A nanobody against a winged helix-turn-helix protein

The surface covered by this nanobody lay across helices and neighbouring loops of a winged helix-turn-helix domain-containing protein from Amycolatopsis. It combined hydrophobic side chains with several arginines, which offer both a charged tip and a long stem to pack against. All structures and outcomes described here came from computation, and none was measured in an experiment.

Target sequence: MTDVIERTPSQEPVVRVQGLEMNLRTGKVRLRGEAVHLTPTEFRLLRMLMLNPNRVSPGWLLERALGGDSRKVRFYVGRLRRKLGDRHHVLIRTAHGAGYRLAGRTASP

Starting nanobody: QVQLVESGGGLVQPGRSLRLSCAASGFTLGIYDTAWYRQAPGKQRELVASILSGVGPAYADSVKGRFTISRDNGKNTVYLQMNSLKPEDTAVYYCNVFGTGYWGQGTQVTVSS

Backbone model:
Amino acid sequence: MTDVIERTPSQEPVVRVQGLEMNLRTGKVRLRGEAVHLTPTEFRLLRMLMLNPNRVSPGWLLERALGGDSRKVRFYVGRLRRKLGDRHHVLIRTAHGAGYRLAGRTASP
Amino acid sequence: QVQLVESGGGLVQPGRSLRLSCAASGFTLGIYDTAWYRQAPGKQRELVASILSGVGPAYADSVKGRFTISRDNGKNTVYLQMNSLKPEDTAVYYCNVFGTGYWGQGTQVTVSS
Repeated sequence: MTDVIERTPSQEPVVRVQGLEMNLRTGKVRLRGEAVHLTPTEFRLLRMLMLNPNRVSPGWLLERALGGDSRKVRFYVGRLRRKLGDRHHVLIRTAHGAGYRLAGRTASP
Repeated sequence: QVQLVESGGGLVQPGRSLRLSCAASGFTLGIYDTAWYRQAPGKQRELVASILSGVGPAYADSVKGRFTISRDNGKNTVYLQMNSLKPEDTAVYYCNVFGTGYWGQGTQVTVSS
């Protein structure tokens, strides 16, 4: 899958999904080549979504990733959407009653 | 070539325990998140437990307090300790490394009285 973890010749653990690029070792994030500055909490949330493109991340998983407060999941998804220019919620999709997913290039069953 | 091999399944009575293993080869588990999924006949595959890098384990409500996920990086293996097993835990259990698309073939767990 072209939008999953890719091992480069430099051996950097880089994940790429829909123009997003994240280096899992350094924590650097780019969107279409431009640096995106994320707080640690925003980074953990985006990382979770990027590691599972086209799969719903359940609310309980995202809550754990964000320190156990379910109210923060919706708040930080909103912050990510704004920072990523995802005004129409086409990149980060809500799966009502189930969680959130990052739309990827190749659908997973 | 990358492989994930699950083992440790079997037929057990309710209330008993099993320990599942997921051994990775051709791929280092390292900084990735690893999860256990399960699929009962006629149902969709569901996430049961995950070990999240930098955070620790996470569990679905249906298994919290009974199941423990752990990882041994030296053996490149993830484990699922399943205690107090119930008939509703009957399923094929799969491990997956988030972000990789890699899945094992699964291991059958059957809990029946």

Residues are numbered sequentially along each chain, without an antibody numbering scheme. The target's helices supplied R47, M48, L51, W60, L61, R64 and A65, and its loops supplied N52, R55 and P58. The nanobody met them with its three binding loops, CDR1, CDR2 and CDR3, and with framework residues L47 and A60. Each trial made replacements in the best nanobody so far, called the parent, which was kept unless the variant outranked it.

In trial 1, predicted binding with D to V at position 33 and G to D at position 99 worsened sharply. In the parent, D33 of CDR1 formed a salt bridge with target R47, and G99 of CDR3 made a backbone-to-backbone hydrogen bond with target L51. The variant could not be placed reliably on the target. Valine cannot form a salt bridge, and aspartate may have crowded the backbone contact, so either could have been responsible.

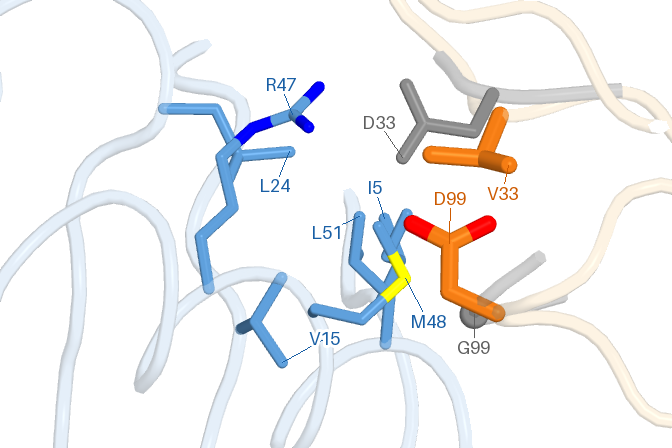
D to V at position 33 and G to D at position 99 near target R47 and L51, with old side chains gray, new ones orange and target residues blue. Here and below, any dashes link polar atoms that lie close in one sampled model; the text counts only contacts that most of the models share.

Once G to R at position 56 and G to D at position 99 were introduced in trial 2, the modelled interaction weakened greatly. G56 of CDR2 had only grazed target R64. Again no dependable pose emerged, and the recurrence of aspartate cast suspicion on position 99 without isolating it.

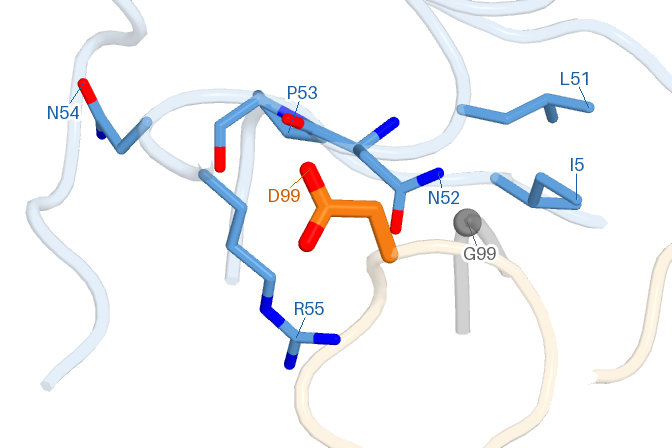
G to D at position 99, with target L51, N52 and R55.

In trial 3, predicted affinity following I to S at position 31 and G to S at position 99 decreased relative to the parent. I31 of CDR1 had rested on target P13 and hydrogen-bonded through its backbone to target R47. The variant's placement was uncertain. Serine may have been less disruptive than aspartate at position 99, although the accompanying replacements also differed.

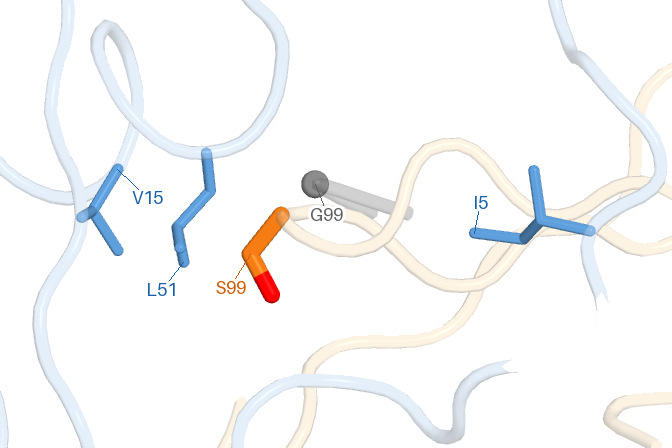
G to S at position 99, with target I5, V15 and L51.

Trial 4 paired A to G at position 58 with F to L at position 98: computed binding deteriorated severely. A58 of CDR2 had lain against target W60 and R64, while F98 of CDR3 had nestled among target M48, L51, N52 and L61. Both replacements removed nonpolar surface, which may explain why no convincing pose was found.

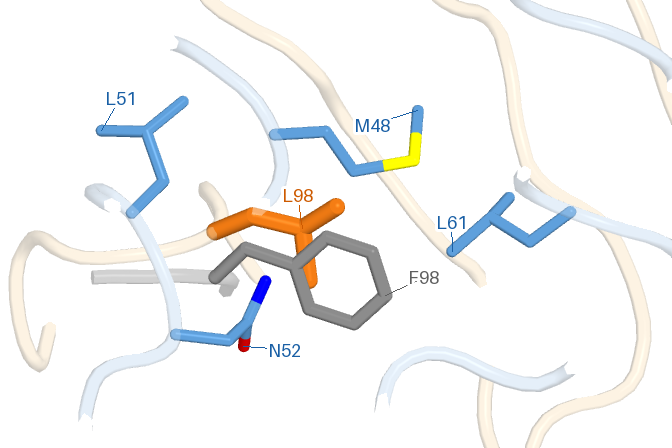
F to L at position 98, with target M48, L51, N52 and L61.

In trial 5, expected affinity after F to G at position 27 and F to L at position 98 stood far below the parent's. There was no reliable pose. F27 of CDR1 had made no lasting target contact, which pointed toward the loss of the ring at position 98, though glycine could also have loosened CDR1 itself.

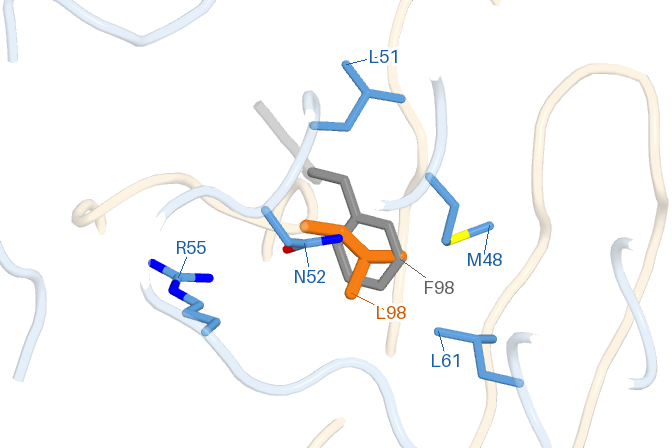
F to L at position 98, with target M48, L51, R55 and L61.

In trial 6, Y to D at position 32 and F to N at position 98 rendered the binder much less sticky in the prediction. Y32 of CDR1 had packed against target I5 and L24 and hydrogen-bonded to target R7. Two aromatic side chains thus gave way to small polar ones, presumably poor partners for hydrophobic surface, and the binding geometry was left unresolved.

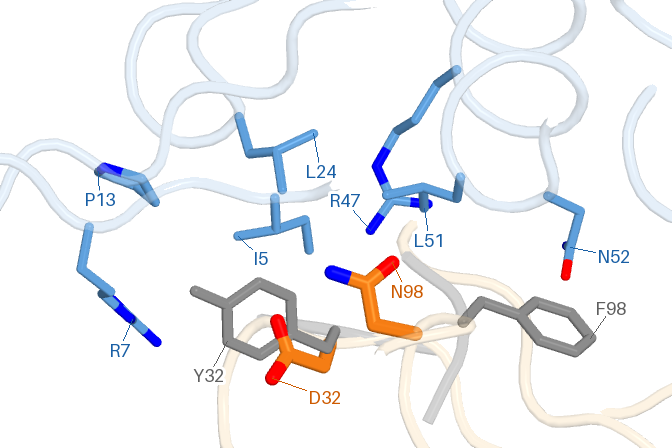
Y to D at position 32 and F to N at position 98, with target R7, L24 and L51.

In trial 7, modelled binding with L to N at position 52 and A to I at position 58 worsened greatly. L52 of CDR2 had sat against target M48, L61 and A65, a nonpolar patch with little to offer an amide. Isoleucine may also have been too bulky for the space beside target W60 and R64. Without a trustworthy pose, both explanations remained inferences.

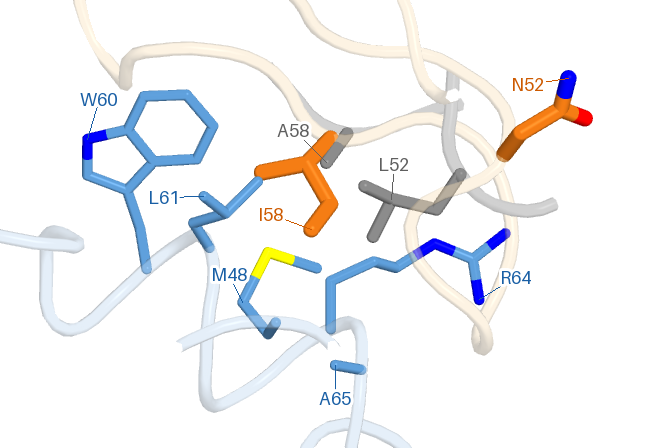
L to N at position 52 and A to I at position 58, with target M48, W60 and R64.

Once trial 8 introduced Y to S at position 32 and F to V at position 98, the predicted interaction weakened drastically. The variant had no well-defined placement. Valine is hydrophobic but short, and probably could not span target M48, L51 and L61 as phenylalanine had, though the tyrosine was lost at the same time.

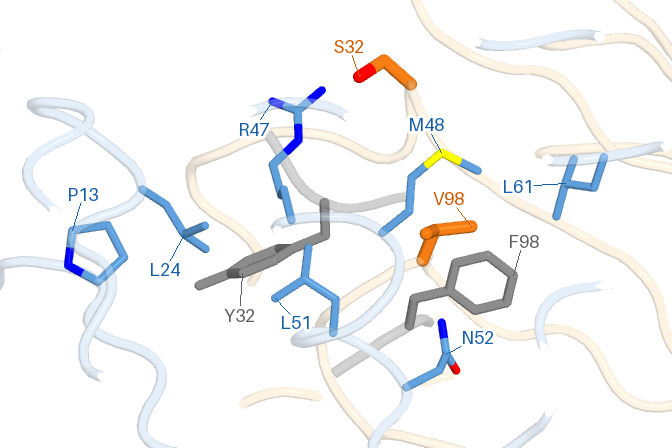
Y to S at position 32 and F to V at position 98, with target L24, M48 and L51.

In trial 9, computed affinity following V to I at position 55 and Y to L at position 59 increased over the parent's. V55 of CDR2 had packed against target R64 and made a backbone hydrogen bond to it. Isoleucine kept both contacts and, with one more carbon, also reached target A65. Binder position 59, in the same loop, only brushed target W60 before and after, so the added packing was the likelier cause. Both replacements were carried forward.

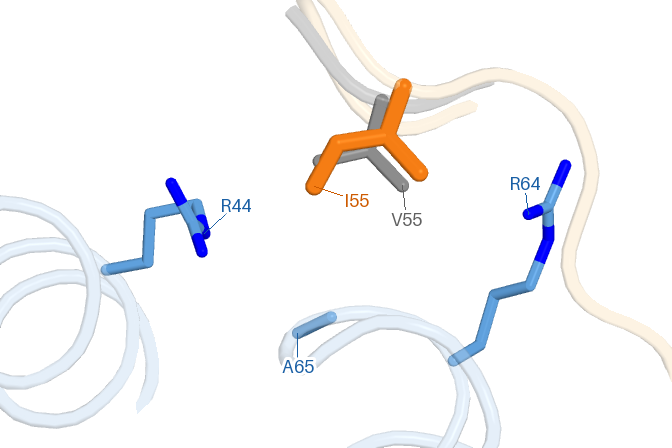
V to I at position 55, with target R44, R64 and A65.

Trial 10 combined I to D at position 55 with F to D at position 98: predicted binding deteriorated steeply versus the parent. Both binder positions had supplied nonpolar packing, the first against target R64 and A65, the second around target M48 and L51. No credible pose remained. Burying a carboxylate is costly, and the nearby arginine apparently did not compensate.

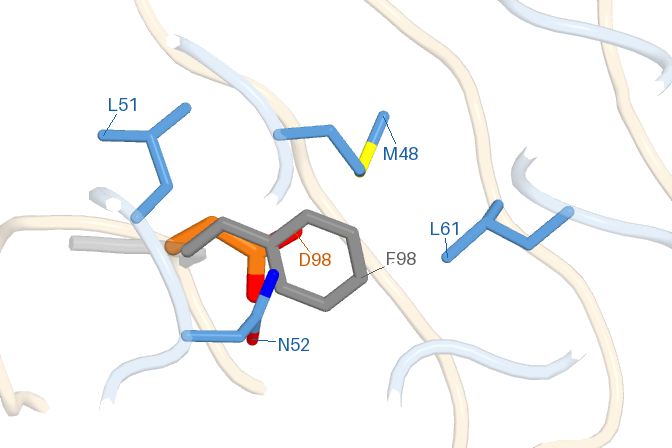
F to D at position 98, with target M48, L51, N52 and L61.

In trial 11, modelled affinity after Y to H at position 32 and Y to N at position 102 stood above the parent's. In this parent Y32 lay against target R7 and L24, whereas histidine made no persistent contact. Neither residue at position 102, in CDR3, engaged the target steadily. The pose shifted, and binder I31 lost its backbone hydrogen bond to target R47. These contacts did not explain the gain. The variant became the parent.

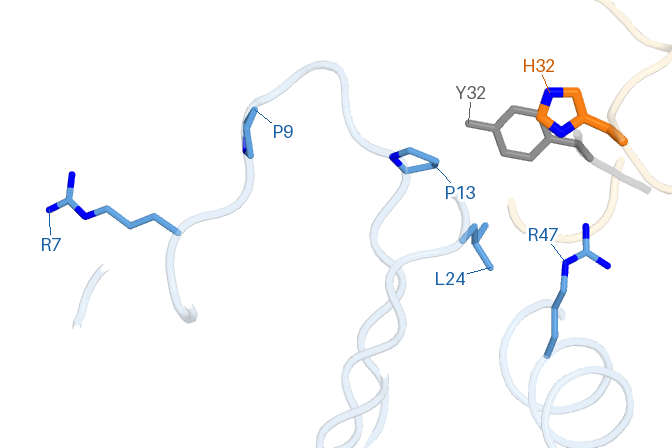
Y to H at position 32, with target R7, L24 and R47.

In trial 12, D to G at position 33 and F to A at position 98 were predicted to leave the binder far less sticky. They removed the carboxylate that paired with target R47 and the ring that covered target M48, L51, N52 and L61. Either loss might account for the lack of a reliable pose.

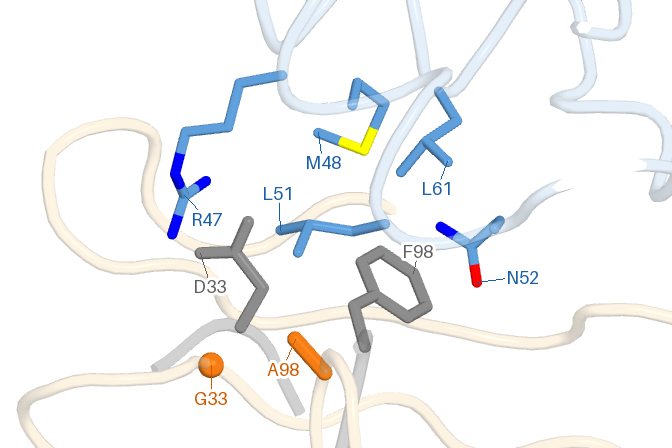
D to G at position 33 and F to A at position 98, with target R47, M48 and L51.

In trial 13, computed binding with N to Q at position 96 and F to M at position 98 worsened greatly. N96 of CDR3 had lightly touched target R55, and glutamine held no steady contact. Methionine only skimmed target M48, L51 and N52 and no longer reached L61, suggesting that a flexible chain filled this site less well than a flat ring.

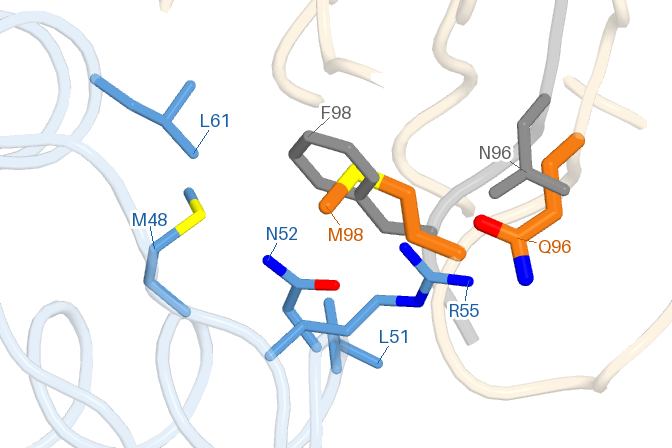
N to Q at position 96 and F to M at position 98, with target M48, L51 and R55.

Once L to M at position 52 and G to E at position 56 were introduced in trial 14, the modelled interaction weakened severely. Binder L52 had fitted against target M48, L61, R64 and A65, with binder G56 just touching that arginine. The variant could not be positioned with confidence. Methionine may have fitted poorly, or the loop may have needed glycine's backbone freedom.

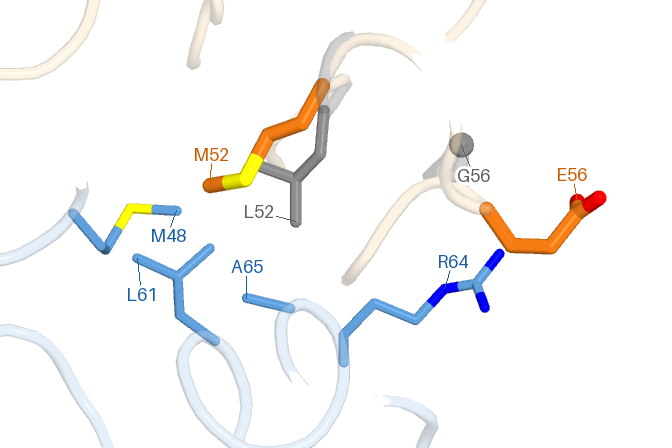
L to M at position 52 and G to E at position 56, with target M48, L61 and R64.

In trial 15, predicted affinity following I to N at position 31 and L to Y at position 59 increased relative to the parent. Binder position 31 had no stable contact before or after, and the restored tyrosine grazed target W60 just as leucine had. The pose shifted, but the contacts offered no clear reason for the improvement. Both replacements passed into the parent.

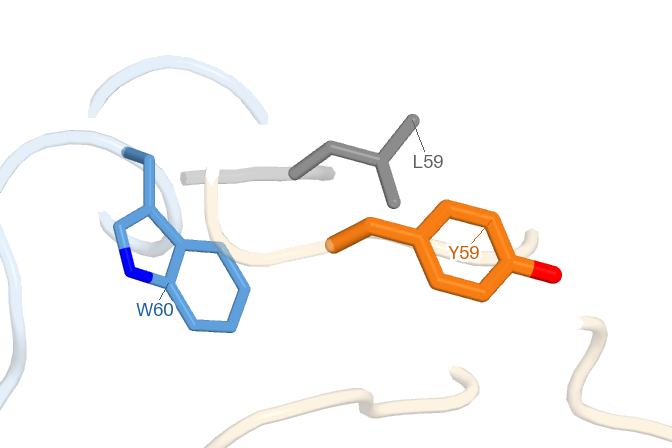
L to Y at position 59, with target W60.

Trial 16 joined L to I at position 52 with F to R at position 98: expected binding deteriorated versus the parent. Isoleucine kept leucine's packing partners, while arginine made only glancing contact with target M48, L51, N52, S57 and L61. Binder L47 gained packing against target L61, but binder I55 lost target A65 and binder W103 lost target R55. The decline was smaller than in other trials at position 98, perhaps because arginine's long stem and flat tip partly imitated the ring.

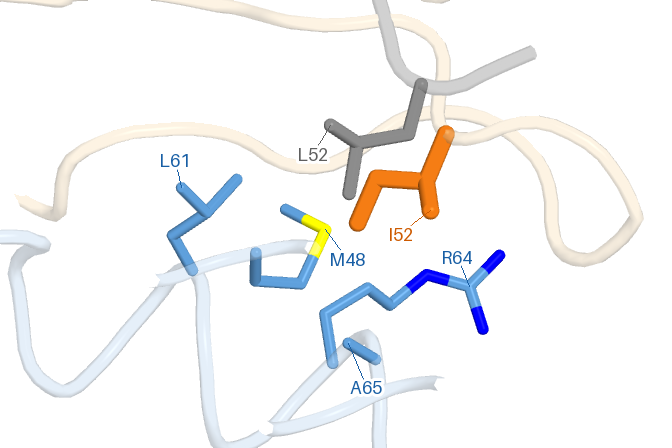
L to I at position 52, with target M48, L61, R64 and A65.

In trial 17, computed affinity after I to Q at position 55 and Y to F at position 59 stood below the parent's. Glutamine preserved the backbone hydrogen bond to target R64 and the packing against R64 and A65, and phenylalanine still brushed target W60. The pose moved, but the unchanged contacts left the decline unexplained.

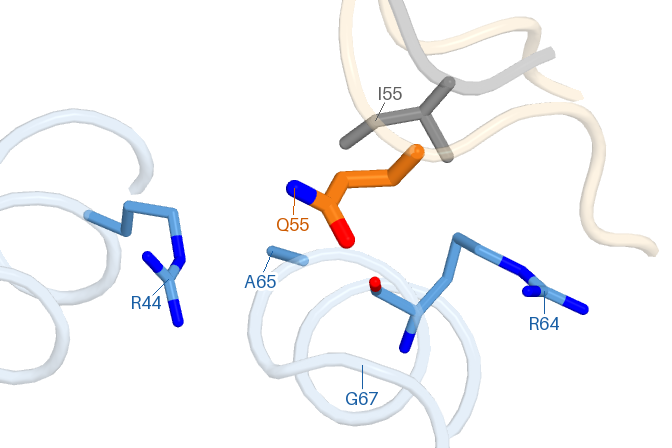
I to Q at position 55, with target R64, A65 and G67.

In trial 18, I to L at position 55 and F to M at position 98 made the modelled binder much less sticky. Leucine kept the backbone hydrogen bond to target R64 but lost the packing, and methionine packed against target N52 alone. In the shifted pose, binder L52 parted from target R64 and A65. Binder Y37 gained a hydrogen bond to target N52, but binder R45 approached the like charge of target R55. Thinner packing and repulsion plausibly outweighed the new bond.

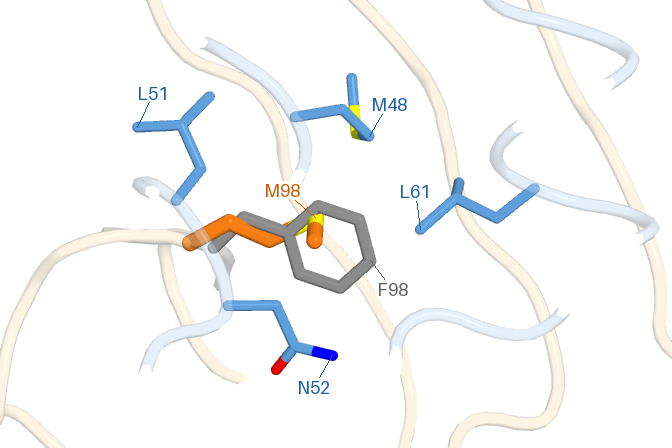
F to M at position 98, with target M48, L51, N52 and L61.

In trial 19, predicted binding with G to P at position 99 and G to A at position 101 worsened sharply. G99 had bonded to the backbone of target L51, while G101, also in CDR3, had scarcely met target R55. No dependable pose was obtained. Proline lacks an amide hydrogen and constrains the backbone, so it probably disturbed that bond, though alanine may have contributed.

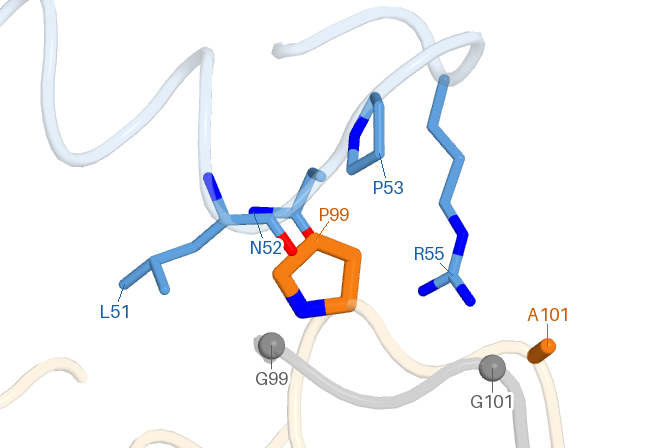
G to P at position 99 and G to A at position 101, with target L51, N52 and R55.

The best design overall came from trial 15. It carried I to N at position 31, Y to H at position 32, V to I at position 55 and Y to N at position 102, with position 59 back at its original tyrosine. Its predicted binding was far better than the starting nanobody's, and its interface was modelled with confidence.

Final nanobody: QVQLVESGGGLVQPGRSLRLSCAASGFTLGNHDTAWYRQAPGKQRELVASILSGIGPAYADSVKGRFTISRDNGKNTVYLQMNSLKPEDTAVYYCNVFGTGNWGQGTQVTVSS

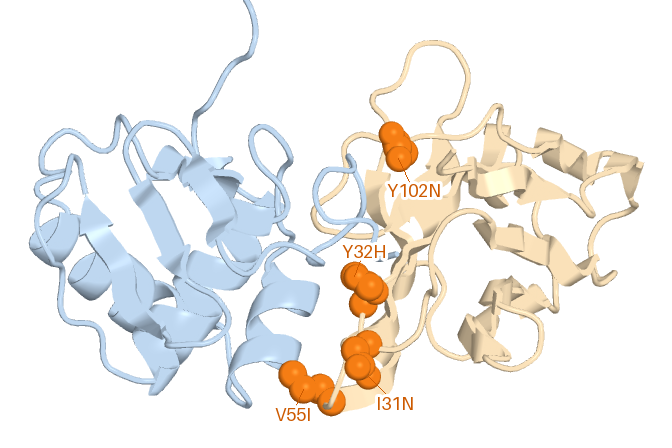
The whole final complex, with the target pale blue, the binder pale orange and side chains that differ from the start as orange spheres.

Taken together, the predictions favored a binder that covered the hydrophobic surface around target M48, L51 and L61 with phenylalanine at position 98 and leucine at position 52. They favored isoleucine at position 55 against target R64 and A65, and small alanines at positions 58 and 60 beside target W60, which binder L47 also covered. Polar contacts completed the interface: binder D33 paired its negative charge with target R47, the backbones of binder I55 and P57 bonded to target R64, and that of binder G99 bonded to target L51. Target R55 was held by hydrogen bonds with binder N96 and the T100 backbone, and by packing from binder W103.

The predictions disfavored every variant that replaced binder D33, L52, G56, A58, F98 or G99, even with a similar side chain. The evidence was strongest for the ring at position 98 and the glycine at position 99, although replacements always came in pairs. Polar side chains were accommodated at positions 31, 32 and 102, which ended without steady target contacts. The preferred binder therefore varied at those peripheral positions while keeping its hydrophobic packing, its salt bridge and its close backbone contacts.